# Fitting a minibinder to a YtkA-like domain

The site on this YtkA-like domain-containing protein, from unclassified Betaproteobacteria, posed a problem of mixed chemistry. Its loops offered methionines, a leucine and a tyrosine, greasy groups that a binder could profitably bury. Close by lay acidic side chains and polar backbone, which cost energy to cover unless new partners replace the water they lose.

The target sequence: MVRILPLLLLVVSSPLPAQATQAELRCRLTATDYVYDCSIKLARGGKPLQGLGVTVGADMPSMPMAHALKPVQAKPGKSPGDYEAKLDLEMLGEWAVKLTLRGPVTDQLVLLYDFDERGARPVTRSGKPPRR

The starting design, a 68-residue minibinder: MEELLAQFTPEELEPYYLHMEYLLERKGRDVEVDDVESMREALAIMSPEDRQFFYRNMAMFLRRRARQ

Structure prediction before any mutation:
Amino acid sequence: MVRILPLLLLVVSSPLPAQATQAELRCRLTATDYVYDCSIKLARGGKPLQGLGVTVGADMPSMPMAHALKPVQAKPGKSPGDYEAKLDLEMLGEWAVKLTLRGPVTDQLVLLYDFDERGARPVTRSGKPPRR
Amino acid sequence: MEELLAQFTPEELEPYYLHMEYLLERKGRDVEVDDVESMREALAIMSPEDRQFFYRNMAMFLRRRARQ
């Protein structure tokens, strides 16, 4: 007597590739030392992300938590996907800028930028985590 | 640089010690900076560009402090 077990079709759904949020930060030093006027451009798949609540924080990788900025709320910029924030860094150099997105998109991004008197430039080195 | 350093409290110098260590570690130099003497040694091995950036950063701190 042969019993045939029903074939249980396990549909293993592959996770859909998440559209990565693209972020660009541009900052200009104001007349006040350490204070930058920043614009933030946010997009996914080339489409501007409009209508977000954007919270901007930052800390220095050289001294995490010692000089962390009080988070600020960005304002909508002039164009879709653009946002504006004023950052008071209290020191020049490399900063990990943290973007917390709320609204139509929920996301958290960390951008590594080097701030000086000429503005902010992205740091493009490999970000391998330290071993052990 | 000595006139600049003399205007800092020990507590105000600590962030600069940490940042000097970080910058040098990224360039493969394992240097501890924990006082003014080791800070001078760290500055001496930096590039002219890194030294100048550090001096300007410290001067900017003092200028802002004077306004508060």
């Amino acid at each position: 007597m042969v019993r045939i077990l029903p074939l249980l079709l396990l549909v293993v759904s592959s996770p859909l590739p998440a559209q990565a949020t693209q972020a660009e930060l541009r900052c200009r030093l104001t007349a006040t030392d350490y204070v930058y006027d920043c614009s933030i451009k946010l997009a996914r798949g080339g489409k501007p992300l409009q209508g977000l609540g954007v919270t901007v924080g930052a800390d220095m990788p050289s001294m995490p938590m010692a000089h962390a900025l009080k988070p600020v709320q960005a304002k909508p910029g002039k164009s879709p996907g653009d946002y504006e924030a004023k950052l008071d860094l209290e020191m020049l150099g490399e900063w990990a800028v943290k973007l917390t997105l709320r609204g139509p998109v929920t996301d958290q991004l960390v951008l590594l930028y080097d701030f000086d008197e000429r503005g902010a430039r992205p740091v493009t080195r490999s970000g391998k985590p330290p071993r052990r | 640089m000595e006139e600049l350093l003399a205007q800092f409290t020990p507590e105000e110098l600590e962030p600069y010690y940490l940042h000097m260590e970080y910058l040098l570690e990224r360039k493969g130099r394992d240097v501890e900076v924990d006082d003014v003497e080791s800070m001078r040694e760290a500055l001496a091995i930096m590039s002219p560009e890194d030294r100048q950036f550090f001096y300007r950063n410290m001067a900017m701190f003092l200028r802002r402090r004077a306004r508060q």

The binder met the site with its second and fourth helices. Helix 2 lay against the target's Pro61, Ser62, Met63 and Met91, while helix 4 covered the target's Tyr34 and Leu92 and reached its Asp33 and Asp88. Each mutant was built from the current lead, the best design up to that point, and compared with it. All structures and binding effects here came from computation, not measurement.

1. R64K made predicted binding deteriorate relative to the starting design. On helix 4, the binder's Arg64 had formed a salt bridge with target Asp88 and a hydrogen bond to the backbone of target Asp33. The mutant could not be placed reliably. Lysine kept the charge, but may have lacked the reach and broad hydrogen-bonding head to serve both partners. Arginine stayed.

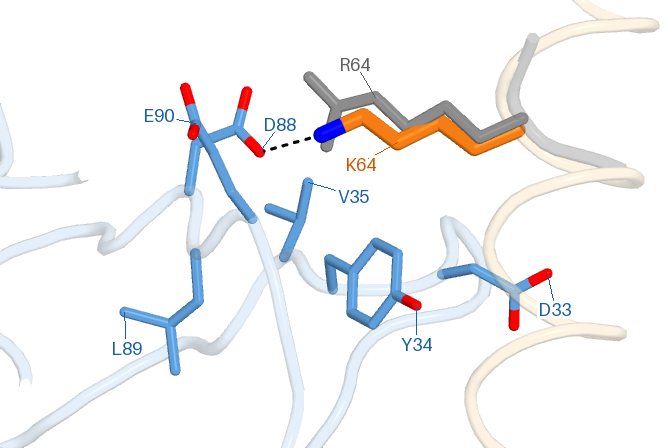
R64K near target Asp33, Tyr34 and Asp88, with the old side chain gray, the new one orange and target residues blue. Each close-up shows one of several predicted models, with close polar atoms joined by dashes; the text follows the consensus of the predictions, so the two can differ.

2. Y16F left predicted affinity about as it was. Either ring at this helix 2 position rested against target Met91, suggesting that the aromatic surface made the contact and the hydroxyl added little. The lead kept its tyrosine.

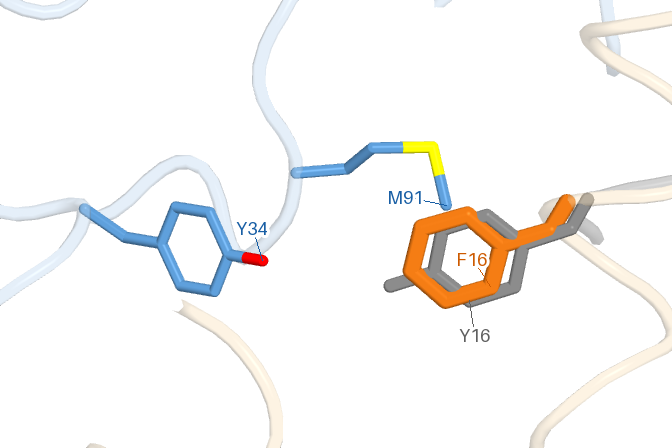
Y16F beside target Tyr34 and Met91.

3. Modeling suggested that P15L, L18F and M60Y together loosened binding greatly. The binder's Pro15 and Leu18 had both touched target Met63, while its Met60 lay across target Asp33, Tyr34 and Leu92. No dependable complex emerged. The bulkier replacements may have crowded the interface, but none could be blamed individually, and all were dropped.

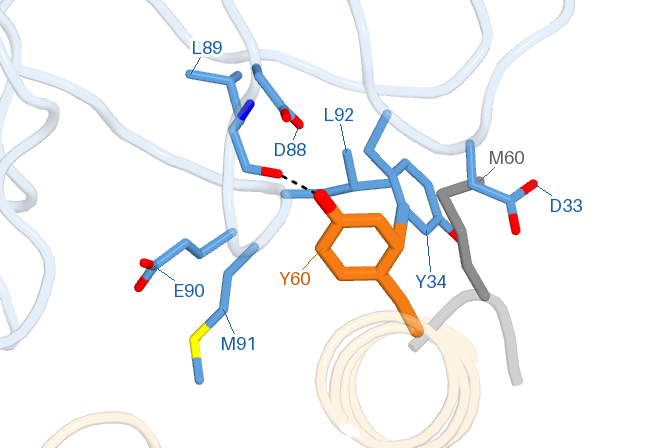
M60Y among target Asp33, Tyr34 and Leu92.

4. The F53N mutant was predicted to be less able to bind the target. The binder's Phe53, on helix 4, had covered target Leu92 and Gly93, and with asparagine the binding geometry became uncertain. A small polar amide was probably a poor partner for that nonpolar patch, and the lead remained unchanged.

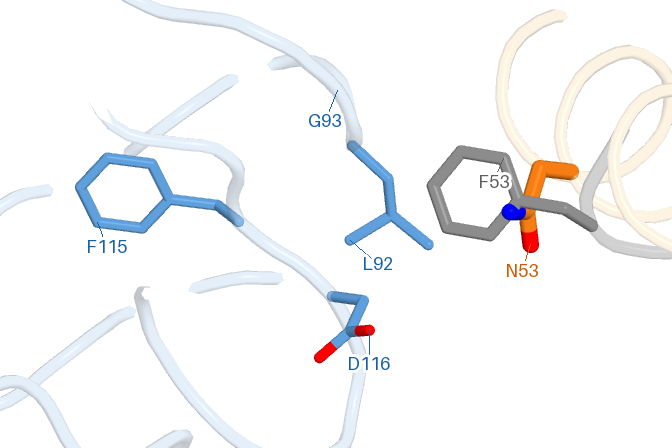
F53N near target Leu92, Gly93, Phe115 and Asp116.

5. Next came F61W, which tended to leave computed binding alone. Both residues leaned on target Tyr34 from helix 4 and hydrogen-bonded to it through their backbone. That bond needs no particular side chain, and the larger ring found no new partner, so phenylalanine stayed.

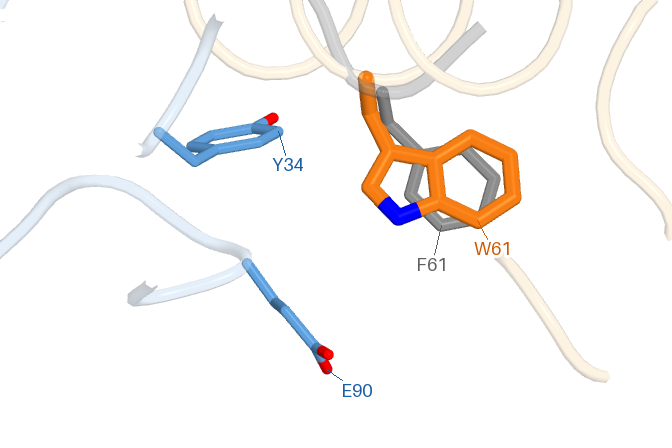
F61W beside target Tyr34 and Glu90.

6. With Y22W, predicted binding came out stronger than for the current lead. On helix 2, the binder's Tyr22 had rested on target Pro61 and Ser62 and hydrogen-bonded to target Glu94 and Arg125. Tryptophan gave up those bonds but extended the packing to Glu94. Its broader ring plausibly offered more than polar contacts for which water could compete. This mutant became the lead.

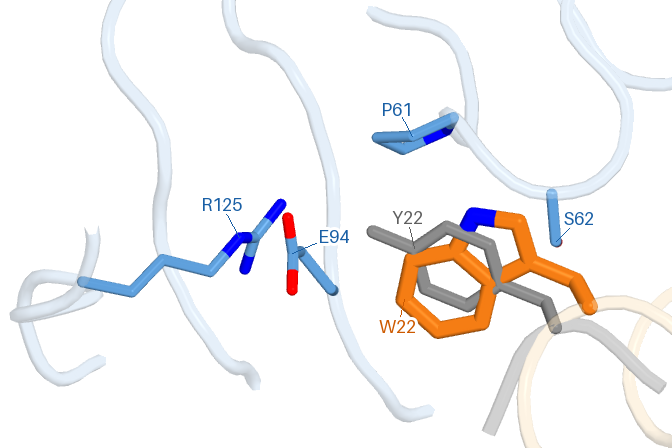
Y22W with target Pro61, Ser62, Glu94 and Arg125.

7. F53L made modeled binding deteriorate sharply against the new lead. Leucine still touched target Leu92 but lost target Gly93, and a new contact between binder Arg56 and target Glu117 did not compensate. In this setting, a flat ring seemed to cover the patch better than a smaller, branched side chain. The mutant was set aside.

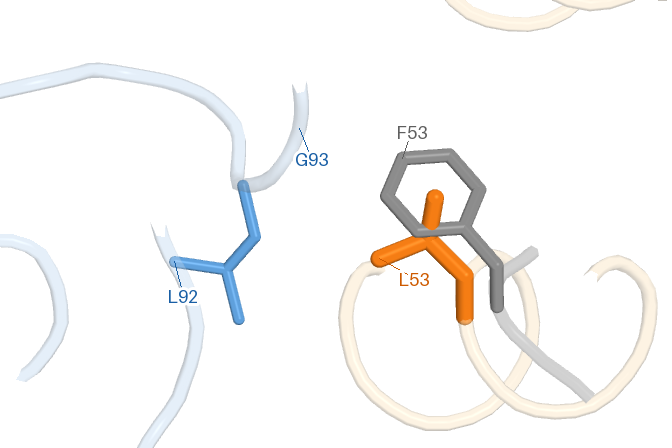
F53L against target Leu92 and Gly93.

8. L18N, R26Q and M60N together greatly weakened predicted affinity. Polar amides replaced the binder's Leu18 and Met60, which had covered target Met63 and Leu92 respectively. The binder also lost Arg26 on helix 2, by then salt-bridged to target Glu94. No trustworthy pose was found, and any of these losses could have contributed. None of the mutations was kept.

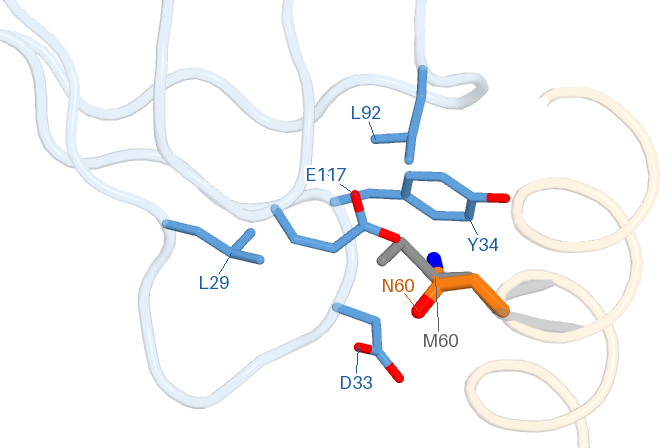
M60N laid onto the earlier design's pose, near target Leu29, Asp33, Tyr34 and Leu92.

9. The modeling indicated that N57V loosened binding severely. From helix 4, the binder's Asn57 had hydrogen-bonded to target Tyr34 and the backbone of target Leu92, linking two loops. Valine's side chain cannot form hydrogen bonds, a likely reason that the mutant had no convincing placement. Asparagine stayed.

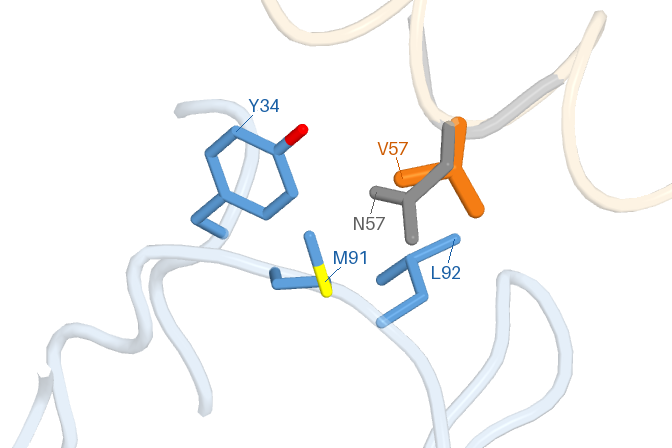
N57V laid onto the earlier design's pose, with target Tyr34, Met91 and Leu92.

10. The mutant combining R26D, N57L and M60L was expected to be far less able to bind. It put a negative charge where binder Arg26 had paired with target Glu94, removed the loop-linking amide at binder position 57, and replaced a flexible methionine with branched leucine. Its pose was unresolved. Given the N57V result, losing the amide may have been enough, though the effects could not be separated. The lead stood.

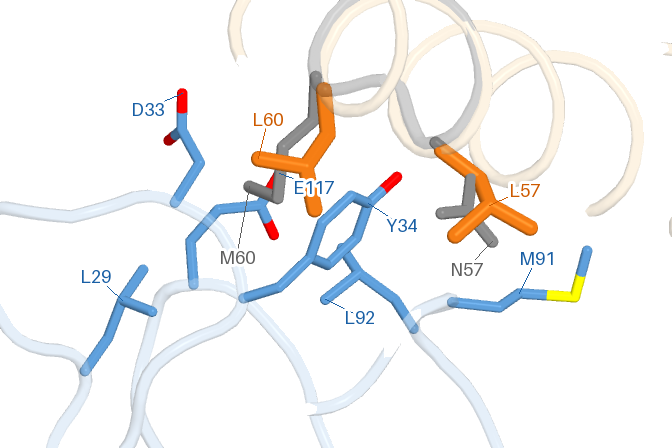
M60L and N57L laid onto the earlier design's pose, near target Asp33, Tyr34, Met91 and Leu92.

11. Next came L18Q, R26Q and R63Y, which together made computed binding much worse. The original residues had supplied packing against target Met63 and salt bridges to target Glu94 and Asp33, respectively. Removing two positive charges from an acidic site while making a greasy contact polar was plausibly too costly, but there was no reliable structure to show which mattered most. All were discarded.

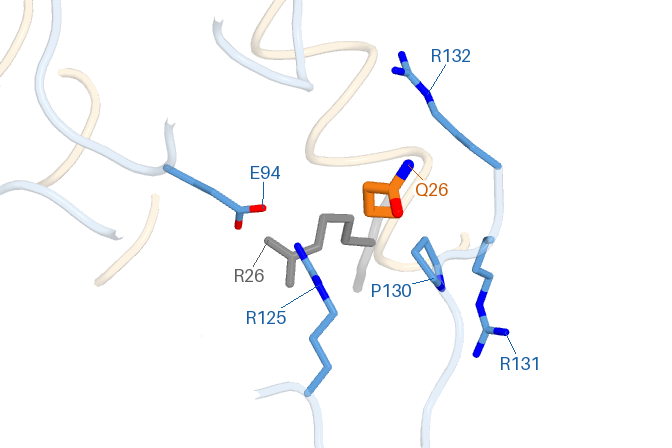
R26Q near target Glu94 and Arg125.

12. With R56V, modeled binding came out stronger than for the current lead. The binder's Arg56, on helix 4, had only grazed target Glu117, whereas valine settled against it. Arginine near glutamate looks attractive on paper, but these two had formed no salt bridge. A compact side chain may have packed with less loss of freedom. R56V joined Y22W in the lead.

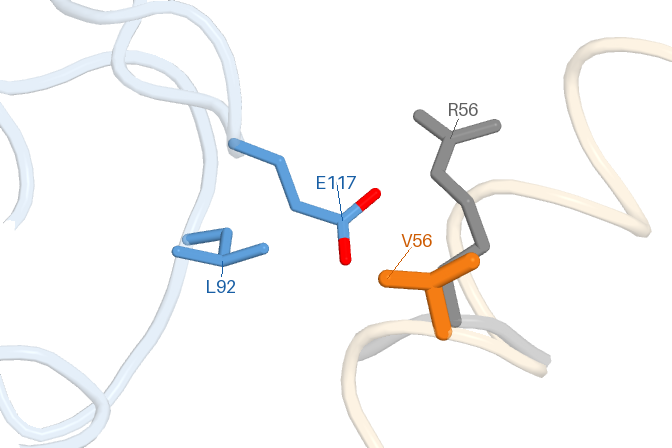
R56V beside target Leu92 and Glu117.

13. H19N, V33I and F53L together improved predicted binding. On helix 2, the binder's His19 had hydrogen-bonded to target Ser62, whereas Asn19 bonded to the backbone of target Leu92. Binder position 33, in a loop, made no lasting target contact before or after. The binder's Leu53 kept target Leu92 and traded target Gly93 for Asp116. Elsewhere, binder Trp22 gained a hydrogen bond to target Glu94 and binder Arg26 gained salt bridges to target Glu94 and Asp114, while binder Phe61 stopped packing against target Tyr34. Since F53L alone had fared badly in an earlier lead, its effect apparently depended on the surrounding residues. No single mutation could take the credit, and all three were carried forward.

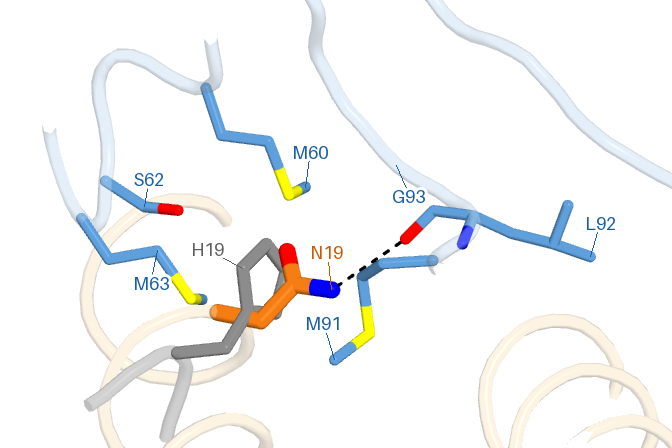
H19N among target Ser62, Met63, Met91 and Leu92.

14. R26Q, this time alone, weakened predicted affinity. Glutamine still touched target Arg125 and removed the close approach of two positive charges, but it lost the salt bridges to target Glu94 and Asp114. New contacts from binder Pro15 and Asn19 to target Met91 did not make up the difference. The attraction apparently outweighed the repulsion, and arginine stayed.

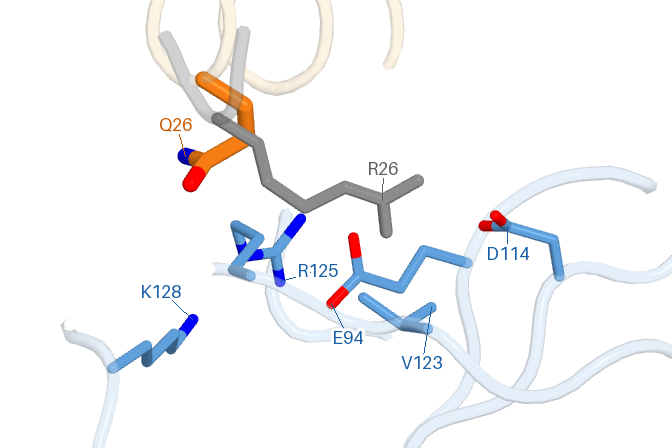
R26Q with target Glu94, Asp114, Val123 and Arg125.

15. Modeling suggested that N57F loosened binding drastically, leaving no credible pose. The binder's Asn57 had nestled against target Met91 and Leu92 while maintaining its hydrogen bonds to both loops. A large ring fared as poorly as small valine had, which pointed to the missing amide more than to size. The mutation was rejected.

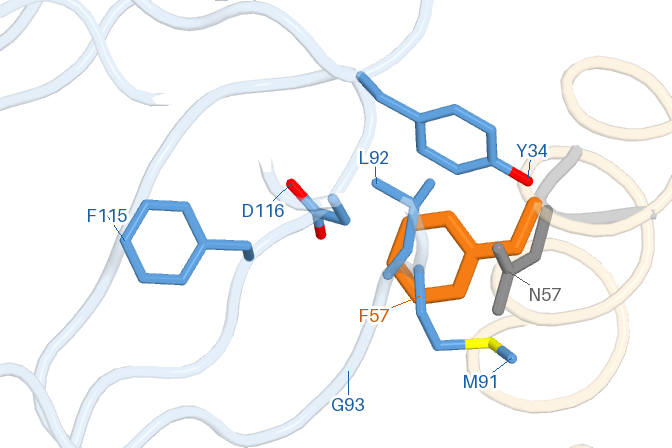
N57F laid onto the earlier design's pose, near target Tyr34, Met91 and Leu92.

16. The E25G mutant was predicted to be about as able to bind as the lead. The binder's Glu25, on helix 2, had no consistent target partner, and glycine only brushed target Lys128 and Pro130. The position seemed peripheral, and glutamate was retained.

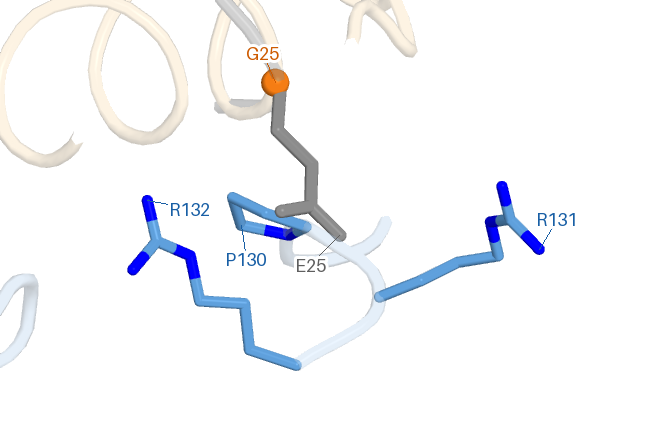
E25G near target Pro130, Arg131 and Arg132.

The best design overall was mutant 13, carrying H19N, Y22W, V33I, F53L and R56V. It was predicted to bind far better than the start, with a confidently modeled interface.

Its sequence: MEELLAQFTPEELEPYYLNMEWLLERKGRDVEIDDVESMREALAIMSPEDRQLFYVNMAMFLRRRARQ

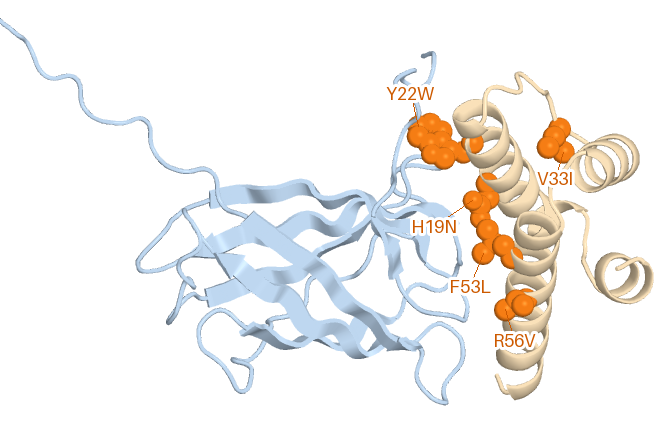
The whole final complex, with the target pale blue, the binder pale orange and side chains that differ from the start as orange spheres.

The predictions favored a binder that surrounded target Leu92 with nonpolar side chains while satisfying its backbone. On helix 4, that meant asparagine at 57, compact valine at 56 and a hydrophobic residue at 53, where leucine succeeded only alongside other changes, including Asn19. On helix 2, they favored broad tryptophan at 22 and arginine at 26, facing target Glu94 and Asp114. Arginine was also preferred to lysine at binder position 64, opposite target Asp88, while binder positions 16 and 61 accepted either aromatic residue tried.

The binder's Pro15, Leu18, Met60 and Arg63 looked worth keeping for their packing or charge, although they were only changed in groups. The predictions argued against replacing the loop-linking asparagine with a hydrophobic residue, putting polar groups on the greasy contacts, or removing arginines that made salt bridges.